Researcher: The target is a MobA/VirD2-like nuclease domain-containing protein from Rhodobacterales.

Target sequence: MILKGSQRGNAAKLAAHLMNGRDNEHVELHDLRGFMSEEDLHGALKESEAIAKGTRCQQHLFSLSLNPPQDANVDTATFEAAVEMAEQKLGLSGQPRAVVFHEKEGRRHAHAVWSRIDTDTMTARQLPFTKRRLMDLSQELYLQHGWDMPKGMIDRAAKNPLTFTRDEWQQAQRTKQDPKIVKALFKE

Starting minibinder: MSEEEVEELYIELVKEIFELFPDKELQRRLLKLARRYIREAVAKGENNFEEVKRRIMRKLINYVLSQ

Here is the predicted structure of the unmutated complex.
């Protein structure tokens, strides 16, 4: 699935956007963790906004979209695993989090929102290299699930000196192996 | 108290904590205590928003003075 994220500062706007689902037939608040609110996304994100006023941080939320391939049928467990992987790779472990599903014509997308405010230090987590880390995770998820990788994702991977070549990536997809393992074998 | 009143109460307490106590370590402790005191008040079935808020603020101030 394709992962895209941005920092946000307006709790009410983000909550309204996520729960309104303009072109979606169904919106589901799937999970709400680490907030005083147990069932209300609006209240939970307002709580984060209030806590952020004890810091210099204005963009106190990180919002992630998880968009599966058009021809993939992705179950809830796969979305949850992807959210947990993104959480760990971005340095958001233990932070308050919400997960929302949007569904149209039987196809789902997920949104995850974290508070960036670490209340143990009263500072914002900086989230370095977010764009790079999400690109790498998107590529890893395509490989793990055997999904056909978009050409733009393959081309970006091939141009990055810290990523695999197109041939290594395509071989890993054909054999369902981790590209890091394939690359190690060729460097012998 | 309703879920909405519980949320509003915590937000108001957070604002007062930041207004009264600039120390970050103290703020951290008071945020945790406020959550606990709200949950205790809800568990007891208390319904008077202003009375609960005043009582919790008194408890938080007393905690600070005992440090």
């Amino acid at each position: 699935m394709i992962l895209k994220g941005s920092q946000r500062g307006n709790a009410a706007k983000l909550a309204a956007h996520l729960m309104n689902g303009r072109d979606n037939e169904h919106v589901e608040l799937h999970d709400l963790r680490g907030f005083m609110s147990e069932e209300d996304l609006h209240g939970a994100l307002k709580e984060s906004e209030a806590i952020a006023k004890g810091t210099r941080c204005q963009q106190h939320l990180f919002s992630l979209s998880l968009n599966p391939p058009q021809d993939a049928n992705v179950d809830t467990a796969t979305f949850e695993a992807a959210v947990e992987m993104a959480e760990q790779k971005l340095g958001l472990s233990g932070q308050p989090r919400a997960v929302v599903f949007h569904e149209k014509e039987g196809r789902r997308h997920a949104h995850a929102v974290w508070s960036r405010i670490d209340t143990d230090t009263m500072t914002a987590r900086q989230l370095p290299f977010t764009k790079r880390r999400l690109m790498d995770l998107s590529q890893e998820l395509y490989l793990q699930h055997g999904w056909d990788m978009p050409k733009g994702m393959i081309d970006r991977a091939a141009k990055n000196p810290l990523t695999f070549t197109r041939d290594e990536w395509q071989q890993a997809q054909r054999t369902k192996q981790d590209p890091k393992i394939v690359k190690a074998l060729f460097k012998e | 108290m309703s879920e909405e009143e519980v949320e509003e109460l915590y937000i108001e307490l957070v604002k007062e904590i930041f207004e009264l106590f600039p120390d970050k370590e103290l703020q951290r402790r008071l945020l945790k205590l406020a959550r606990r005191y709200i949950r205790e008040a809800v568990a007891k079935g208390e319904n008077n928003f202003e009375e609960v808020k005043r009582r919790i603020m008194r408890k938080l101030i007393n905690y600070v003075l005992s440090q």

Modeller: All structures and binding outcomes here are computed predictions, not measurements.

Researcher: What does p.Arg35His do in the binder's second helix?

Modeller: Predicted affinity decreases. Arg35 forms a salt bridge with target Glu47, hydrogen-bonds to the backbone of target Gly34 and lies against target Met36. With histidine, no reliable binding pose emerges. A shorter, mostly neutral side chain probably cannot replace arginine's reach and charge.

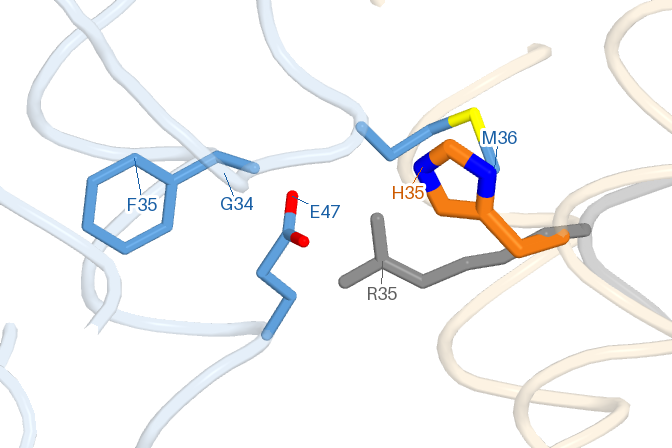
Binder p.Arg35His, with the old side chain gray, the new one orange, and target Gly34, Met36 and Glu47 blue. Here and below, any dashes link polar atoms that lie close in one sampled model; some don't hold up in repeat predictions, and the text doesn't count them.

Researcher: Back on the starting sequence, what about p.Glu7His in the first helix?

Modeller: It is a better predicted binder and becomes the parent sequence. Glu7 hydrogen-bonds to target Ser37 but sits near the negative target Asp40. His7 keeps that bond, adds one to target Glu47, and nestles among the target's Met36, Ser37, Asp40, Gly43 and Ala44. Reduced repulsion and a closer fit may both contribute.

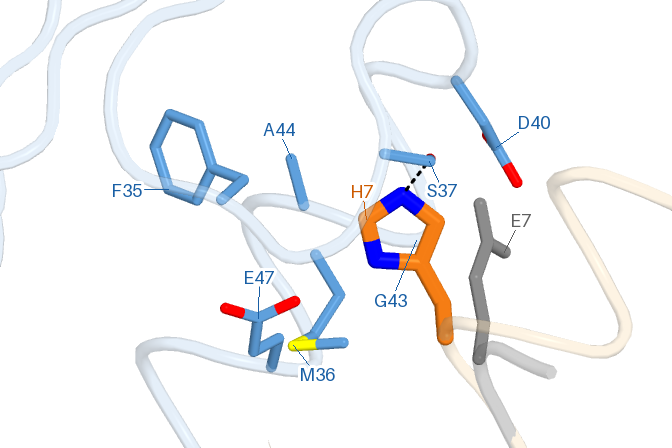
Binder p.Glu7His with target Met36, Ser37, Asp40, Gly43, Ala44 and Glu47.

Researcher: How does p.Phe18Ile fare, further along that helix?

Modeller: It is predicted to diminish binding, so Phe18 stays. Both side chains meet the target's Ile51, Lys53 and Gly54, but only phenylalanine reaches target Met122. The ring seems to bridge the target's helix and a neighbouring loop.

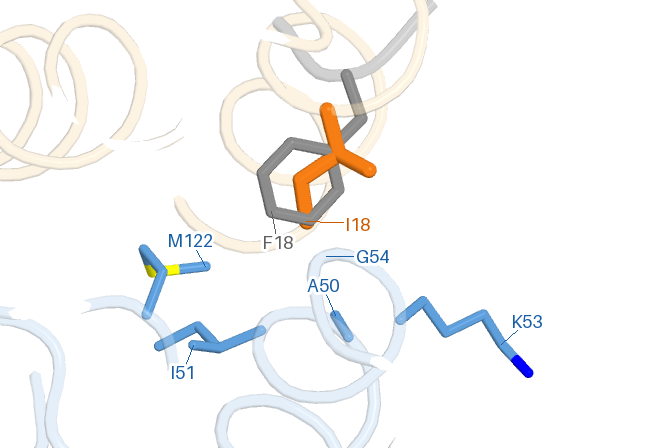
Binder p.Phe18Ile with target Ile51, Lys53, Gly54 and Met122.

Researcher: And p.Ile11Tyr/p.Leu31Ile, spanning the first two helices?

Modeller: Predicted affinity decreases sharply, and neither is kept. In the parent sequence, Ile11 rests on the target's Lys46, Glu47 and Ala50, and Leu31 on target Met122. The variant cannot be placed with confidence. Tyrosine may be too bulky, or isoleucine's branching may fit badly, but this step cannot separate them.

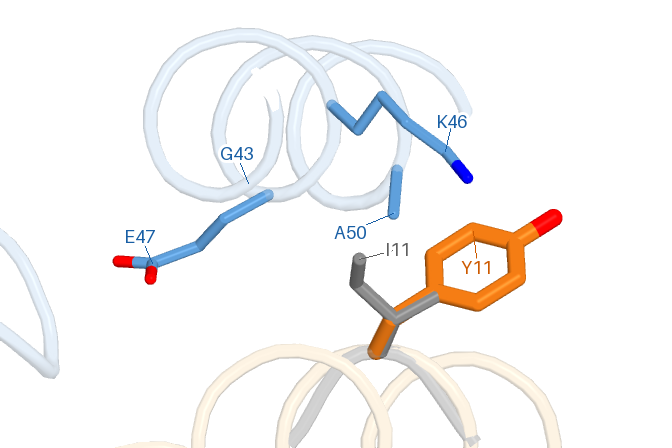
Binder p.Ile11Tyr, overlaid on the earlier design's pose, with target Lys46, Glu47 and Ala50.

Researcher: What happens with p.Glu3Asp, near the binder's amino terminus?

Modeller: This is a far better predicted binder, and it is carried forward. Glu3 hydrogen-bonds to target Ser37 and the backbone of target Glu38, while pressing against the like-charged target Glu39. Asp3 loses those bonds and that packing, though it still touches Ser37 and remains near Glu39. The shorter acid may ease repulsion, but the contacts do not explain so large a gain.

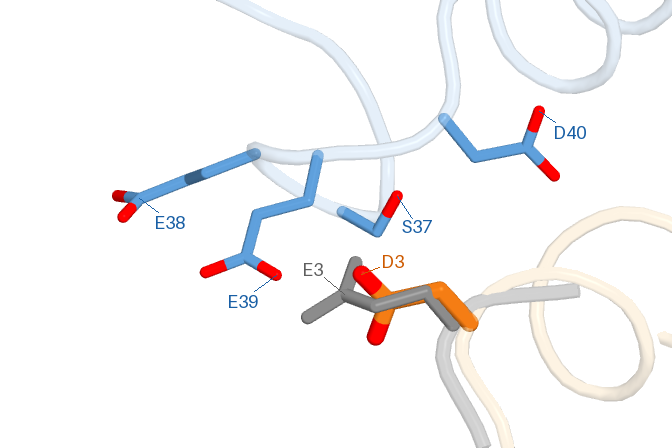
Binder p.Glu3Asp with target Ser37, Glu38, Glu39 and Asp40.

Researcher: What comes of p.Tyr10Phe/p.Val52Ile?

Modeller: Predicted affinity increases, and both join the parent sequence. In the first helix, Phe10 keeps tyrosine's contacts with target Met36 and Glu47 and adds target Ile51. Binder position 52, in the third helix, has no consistent target contact either way. Losing the hydroxyl may suit this partly hydrophobic surface, or isoleucine may improve the binder's own packing; neither can be credited alone.

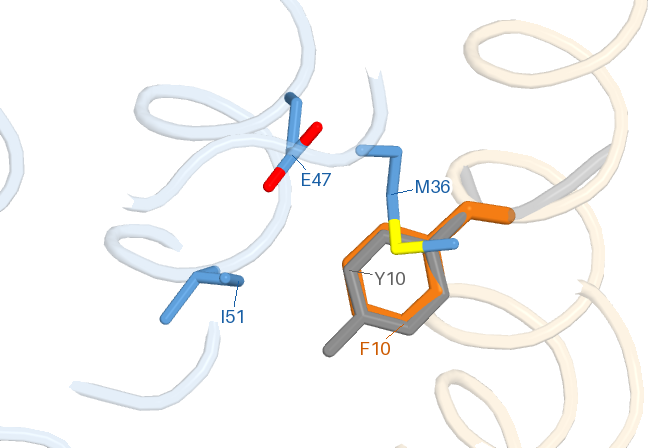
Binder p.Tyr10Phe with target Met36, Glu47 and Ile51.

Researcher: And p.Val6Lys/p.Phe18Val, both in the first helix?

Modeller: The pair makes a poorer predicted binder and is dropped. Val6 sits against target Met36, which lysine only grazes. Val18 keeps target Gly54 but loses the target's Ile51, Lys53 and Met122. Both substitutions reduce hydrophobic contact, so either could be responsible.

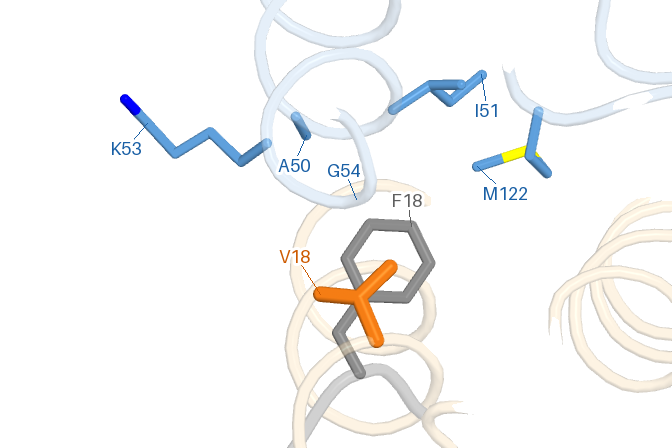
Binder p.Phe18Val with target Ile51, Lys53, Gly54 and Met122.

Researcher: What does p.Asp3Lys/p.His7Glu give?

Modeller: A large decrease in predicted affinity, so the parent sequence stands. No dependable pose is found. Lysine might seem a good partner for target Glu39, but the step also removes His7, with its hydrogen bonds to the target's Ser37, Glu47 and Gly43 backbone, and restores an acid there. That is a plausible cause, although the lysine's effect is not isolated.

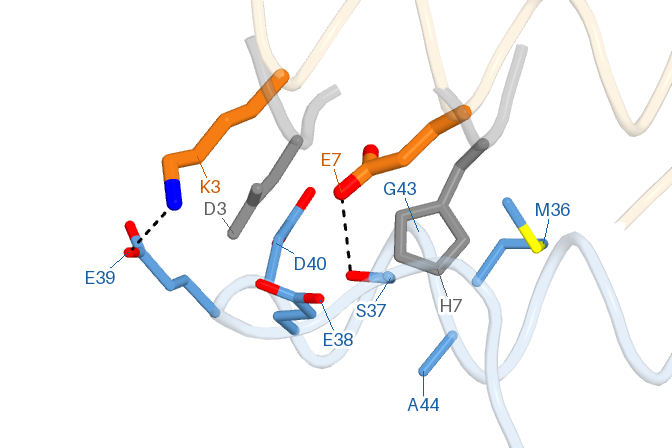
Binder p.Asp3Lys/p.His7Glu with target Ser37, Glu39, Asp40 and Gly43.

Researcher: How about p.Val6Ile?

Modeller: Predicted affinity is essentially unchanged, and Val6 stays. Either residue leans on target Met36, so the extra carbon appears to add little.

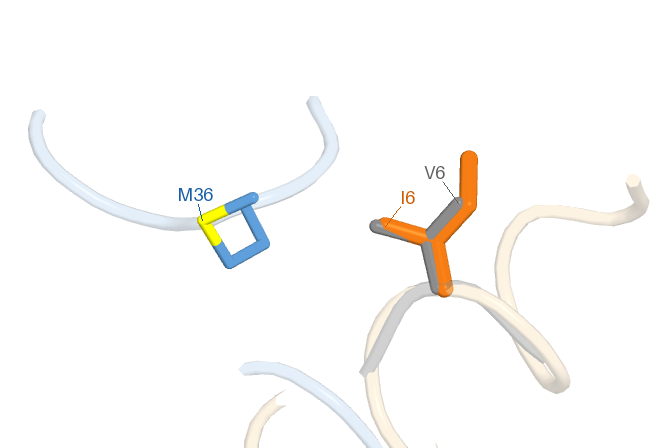
Binder p.Val6Ile with target Met36.

Researcher: What is the effect of p.Leu31His in the second helix?

Modeller: It is predicted to diminish binding and is set aside. Leucine's contact with target Met122 gives way to histidine's with target Ile51 and Thr119, while binder Val14 loses touch with Ile51. A polar ring probably unsettles the packing in this hydrophobic patch.

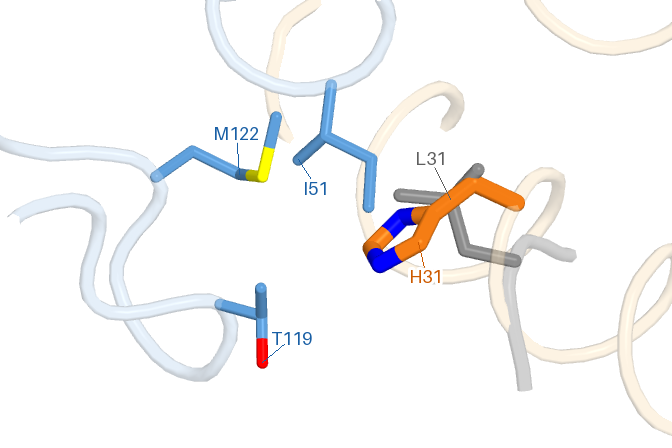
Binder p.Leu31His with target Ile51, Thr119 and Met122.

Researcher: And p.Arg35Val, one turn along?

Modeller: That is a much poorer predicted binder. Valine still contacts target Met36, but the salt bridge to target Glu47 is gone. This suggests that hydrophobic contact alone is insufficient here, and Arg35 is retained.

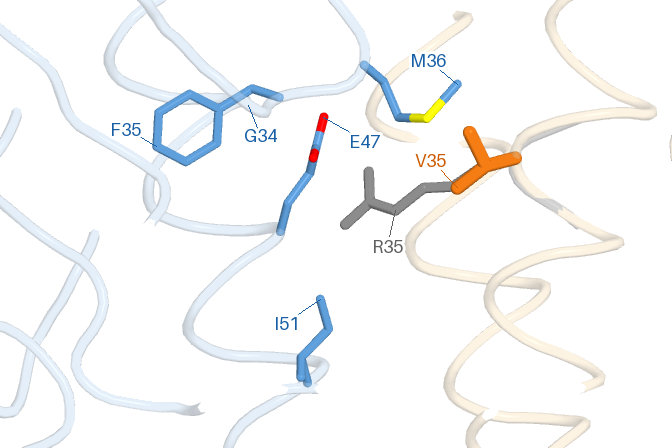
Binder p.Arg35Val with target Met36, Glu47 and Ile51.

Researcher: What does p.Phe10Lys do?

Modeller: Predicted affinity decreases greatly, so Phe10 remains. Its ring covers the target's Met36, Glu47 and Ile51, whereas the lysine variant has no trustworthy pose. Lysine could in principle pair with Glu47, but losing the ring and burying a charge between hydrophobic residues probably costs more.

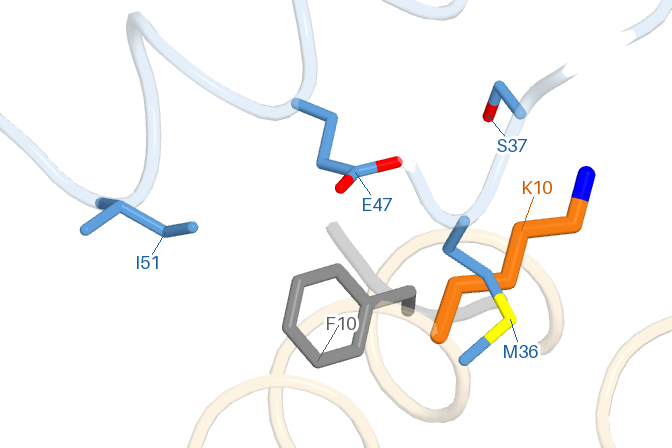
Binder p.Phe10Lys with target Met36, Glu47 and Ile51.

Researcher: How does p.Arg35His behave in the current parent sequence?

Modeller: It is predicted to diminish binding severely and is not adopted. This time a pose is available, with histidine against target Met36 but without the salt bridge to target Glu47. Valine shows the same loss, which strengthens the inference that the charge pair matters.

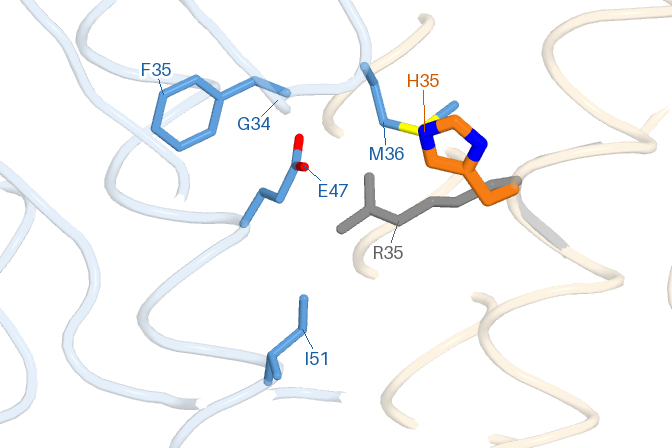
Binder p.Arg35His with target Gly34, Met36, Glu47 and Ile51.

Researcher: What about p.Arg39Asn/p.Leu65Lys?

Modeller: Predicted binding stays about level, and neither is carried forward. In the second helix, Arg39 lies along target Met36, which asparagine merely brushes. Binder position 65, in the third helix, makes no lasting target contact with either residue. Both positions seem tolerant, unless their effects cancel.

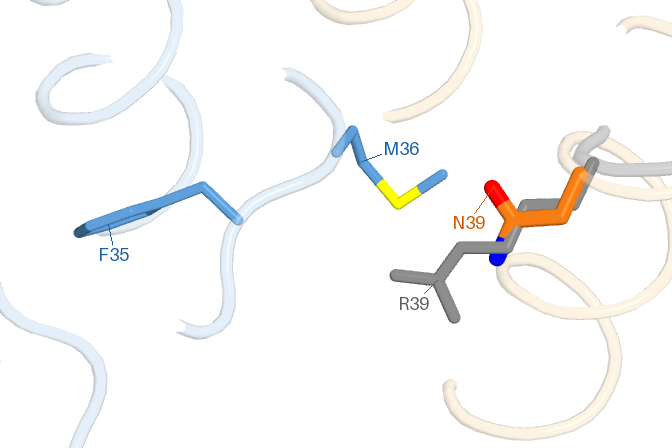
Binder p.Arg39Asn with target Phe35 and Met36.

Researcher: And p.Val14Arg in the first helix?

Modeller: The result is a far poorer predicted binder, so Val14 stays. Valine fits against target Ala50 and Ile51, and with arginine the complex cannot be modelled confidently. There is probably too little room for a long, charged side chain where the helices meet.

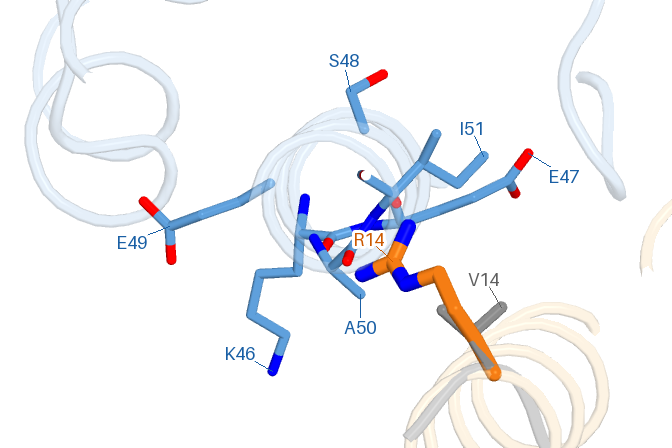
Binder p.Val14Arg, overlaid on the earlier design's pose, with target Glu47, Ala50 and Ile51.

Researcher: What follows from p.Asp3Ala?

Modeller: It is predicted to boost binding and enters the parent sequence. Asp3 touches target Ser37 but holds a negative charge near target Glu39. Alanine only skims the target's Ser37, Glu39 and Asp40. Shedding repulsion from this acidic loop seems to outweigh the lost contact.

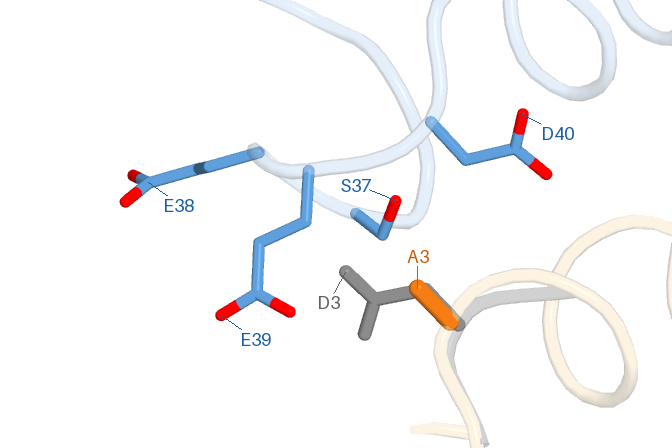
Binder p.Asp3Ala with target Ser37, Glu39 and Asp40.

Researcher: And next door, p.Glu4Ser?

Modeller: There is no appreciable change in predicted affinity, so Glu4 remains. Serine removes a like charge near target Asp40 and hardly contacts it. Binder Ala3 now meets target Glu39, and binder His7 shifts its hydrogen bond from the backbone of target Gly43 to that of Glu39. Repulsion at position 4 may simply be weak.

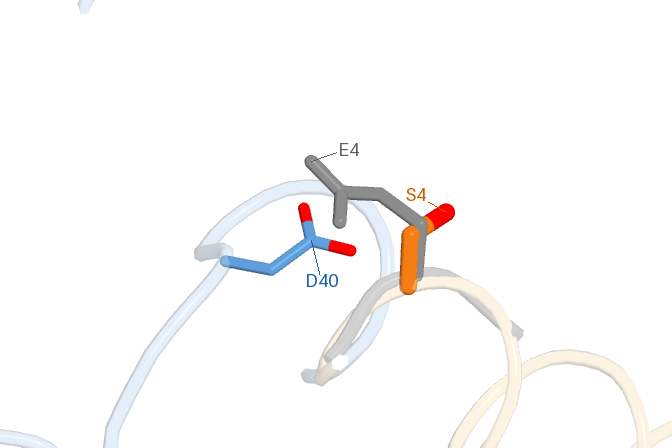
Binder p.Glu4Ser with target Asp40.

Researcher: What does p.Gln27Leu/p.Ile38Phe do in the second helix?

Modeller: Predicted affinity decreases, and the pair is discarded. Binder position 27 scarcely reaches target Gly54 either way, and Phe38 contacts target Met36 as isoleucine does. Binder Arg39 gains a hydrogen bond to the backbone of target Phe35, but binder Phe10, Phe18 and Arg28 lose target Ile51, Met122 and Thr119, respectively. The larger ring may shift the binder, though the substitutions are not separated.

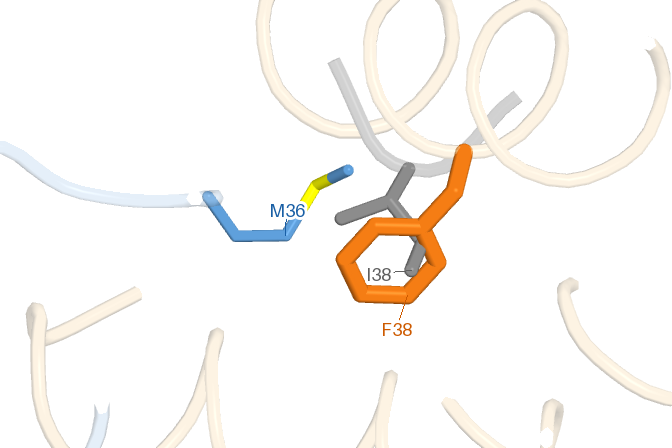
Binder p.Ile38Phe with target Met36.

Researcher: Which design is best overall?

Modeller: The one carrying p.Glu3Ala/p.Glu7His/p.Tyr10Phe/p.Val52Ile. It is a far better predicted binder than the start, with a confidently modelled interface.

Final sequence: MSAEEVHELFIELVKEIFELFPDKELQRRLLKLARRYIREAVAKGENNFEEIKRRIMRKLINYVLSQ

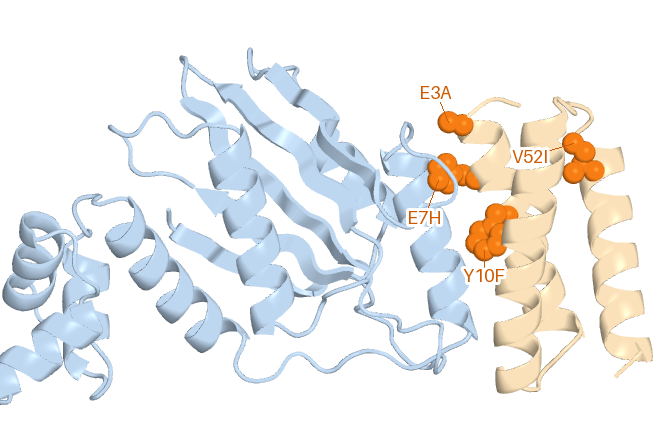
The final complex, with the target pale blue, the binder pale orange, and side chains that differ from the start as orange spheres.

Researcher: What does this target want from a binder?

Modeller: The predictions favor a hydrophobic face over the target's Met36, Ala50, Ile51 and Met122. On the binder, that means phenylalanine at 10 and 18, compact valine at 14 and leucine at 31, supported by aliphatic residues at 6, 11 and 38. They also favor binder His7 hydrogen-bonding to target Ser37 and Glu47, and binder Arg35 pairing with Glu47. Binder Lys32 pairs with target Asp120, though no step tests it. Beside the target's acidic loop, small, neutral alanine does best at binder position 3.

They disfavor acids at binder positions 3 and 7, charged or polar replacements at 10, 14 and 31, smaller side chains at 18, and giving up the salt bridge at 35.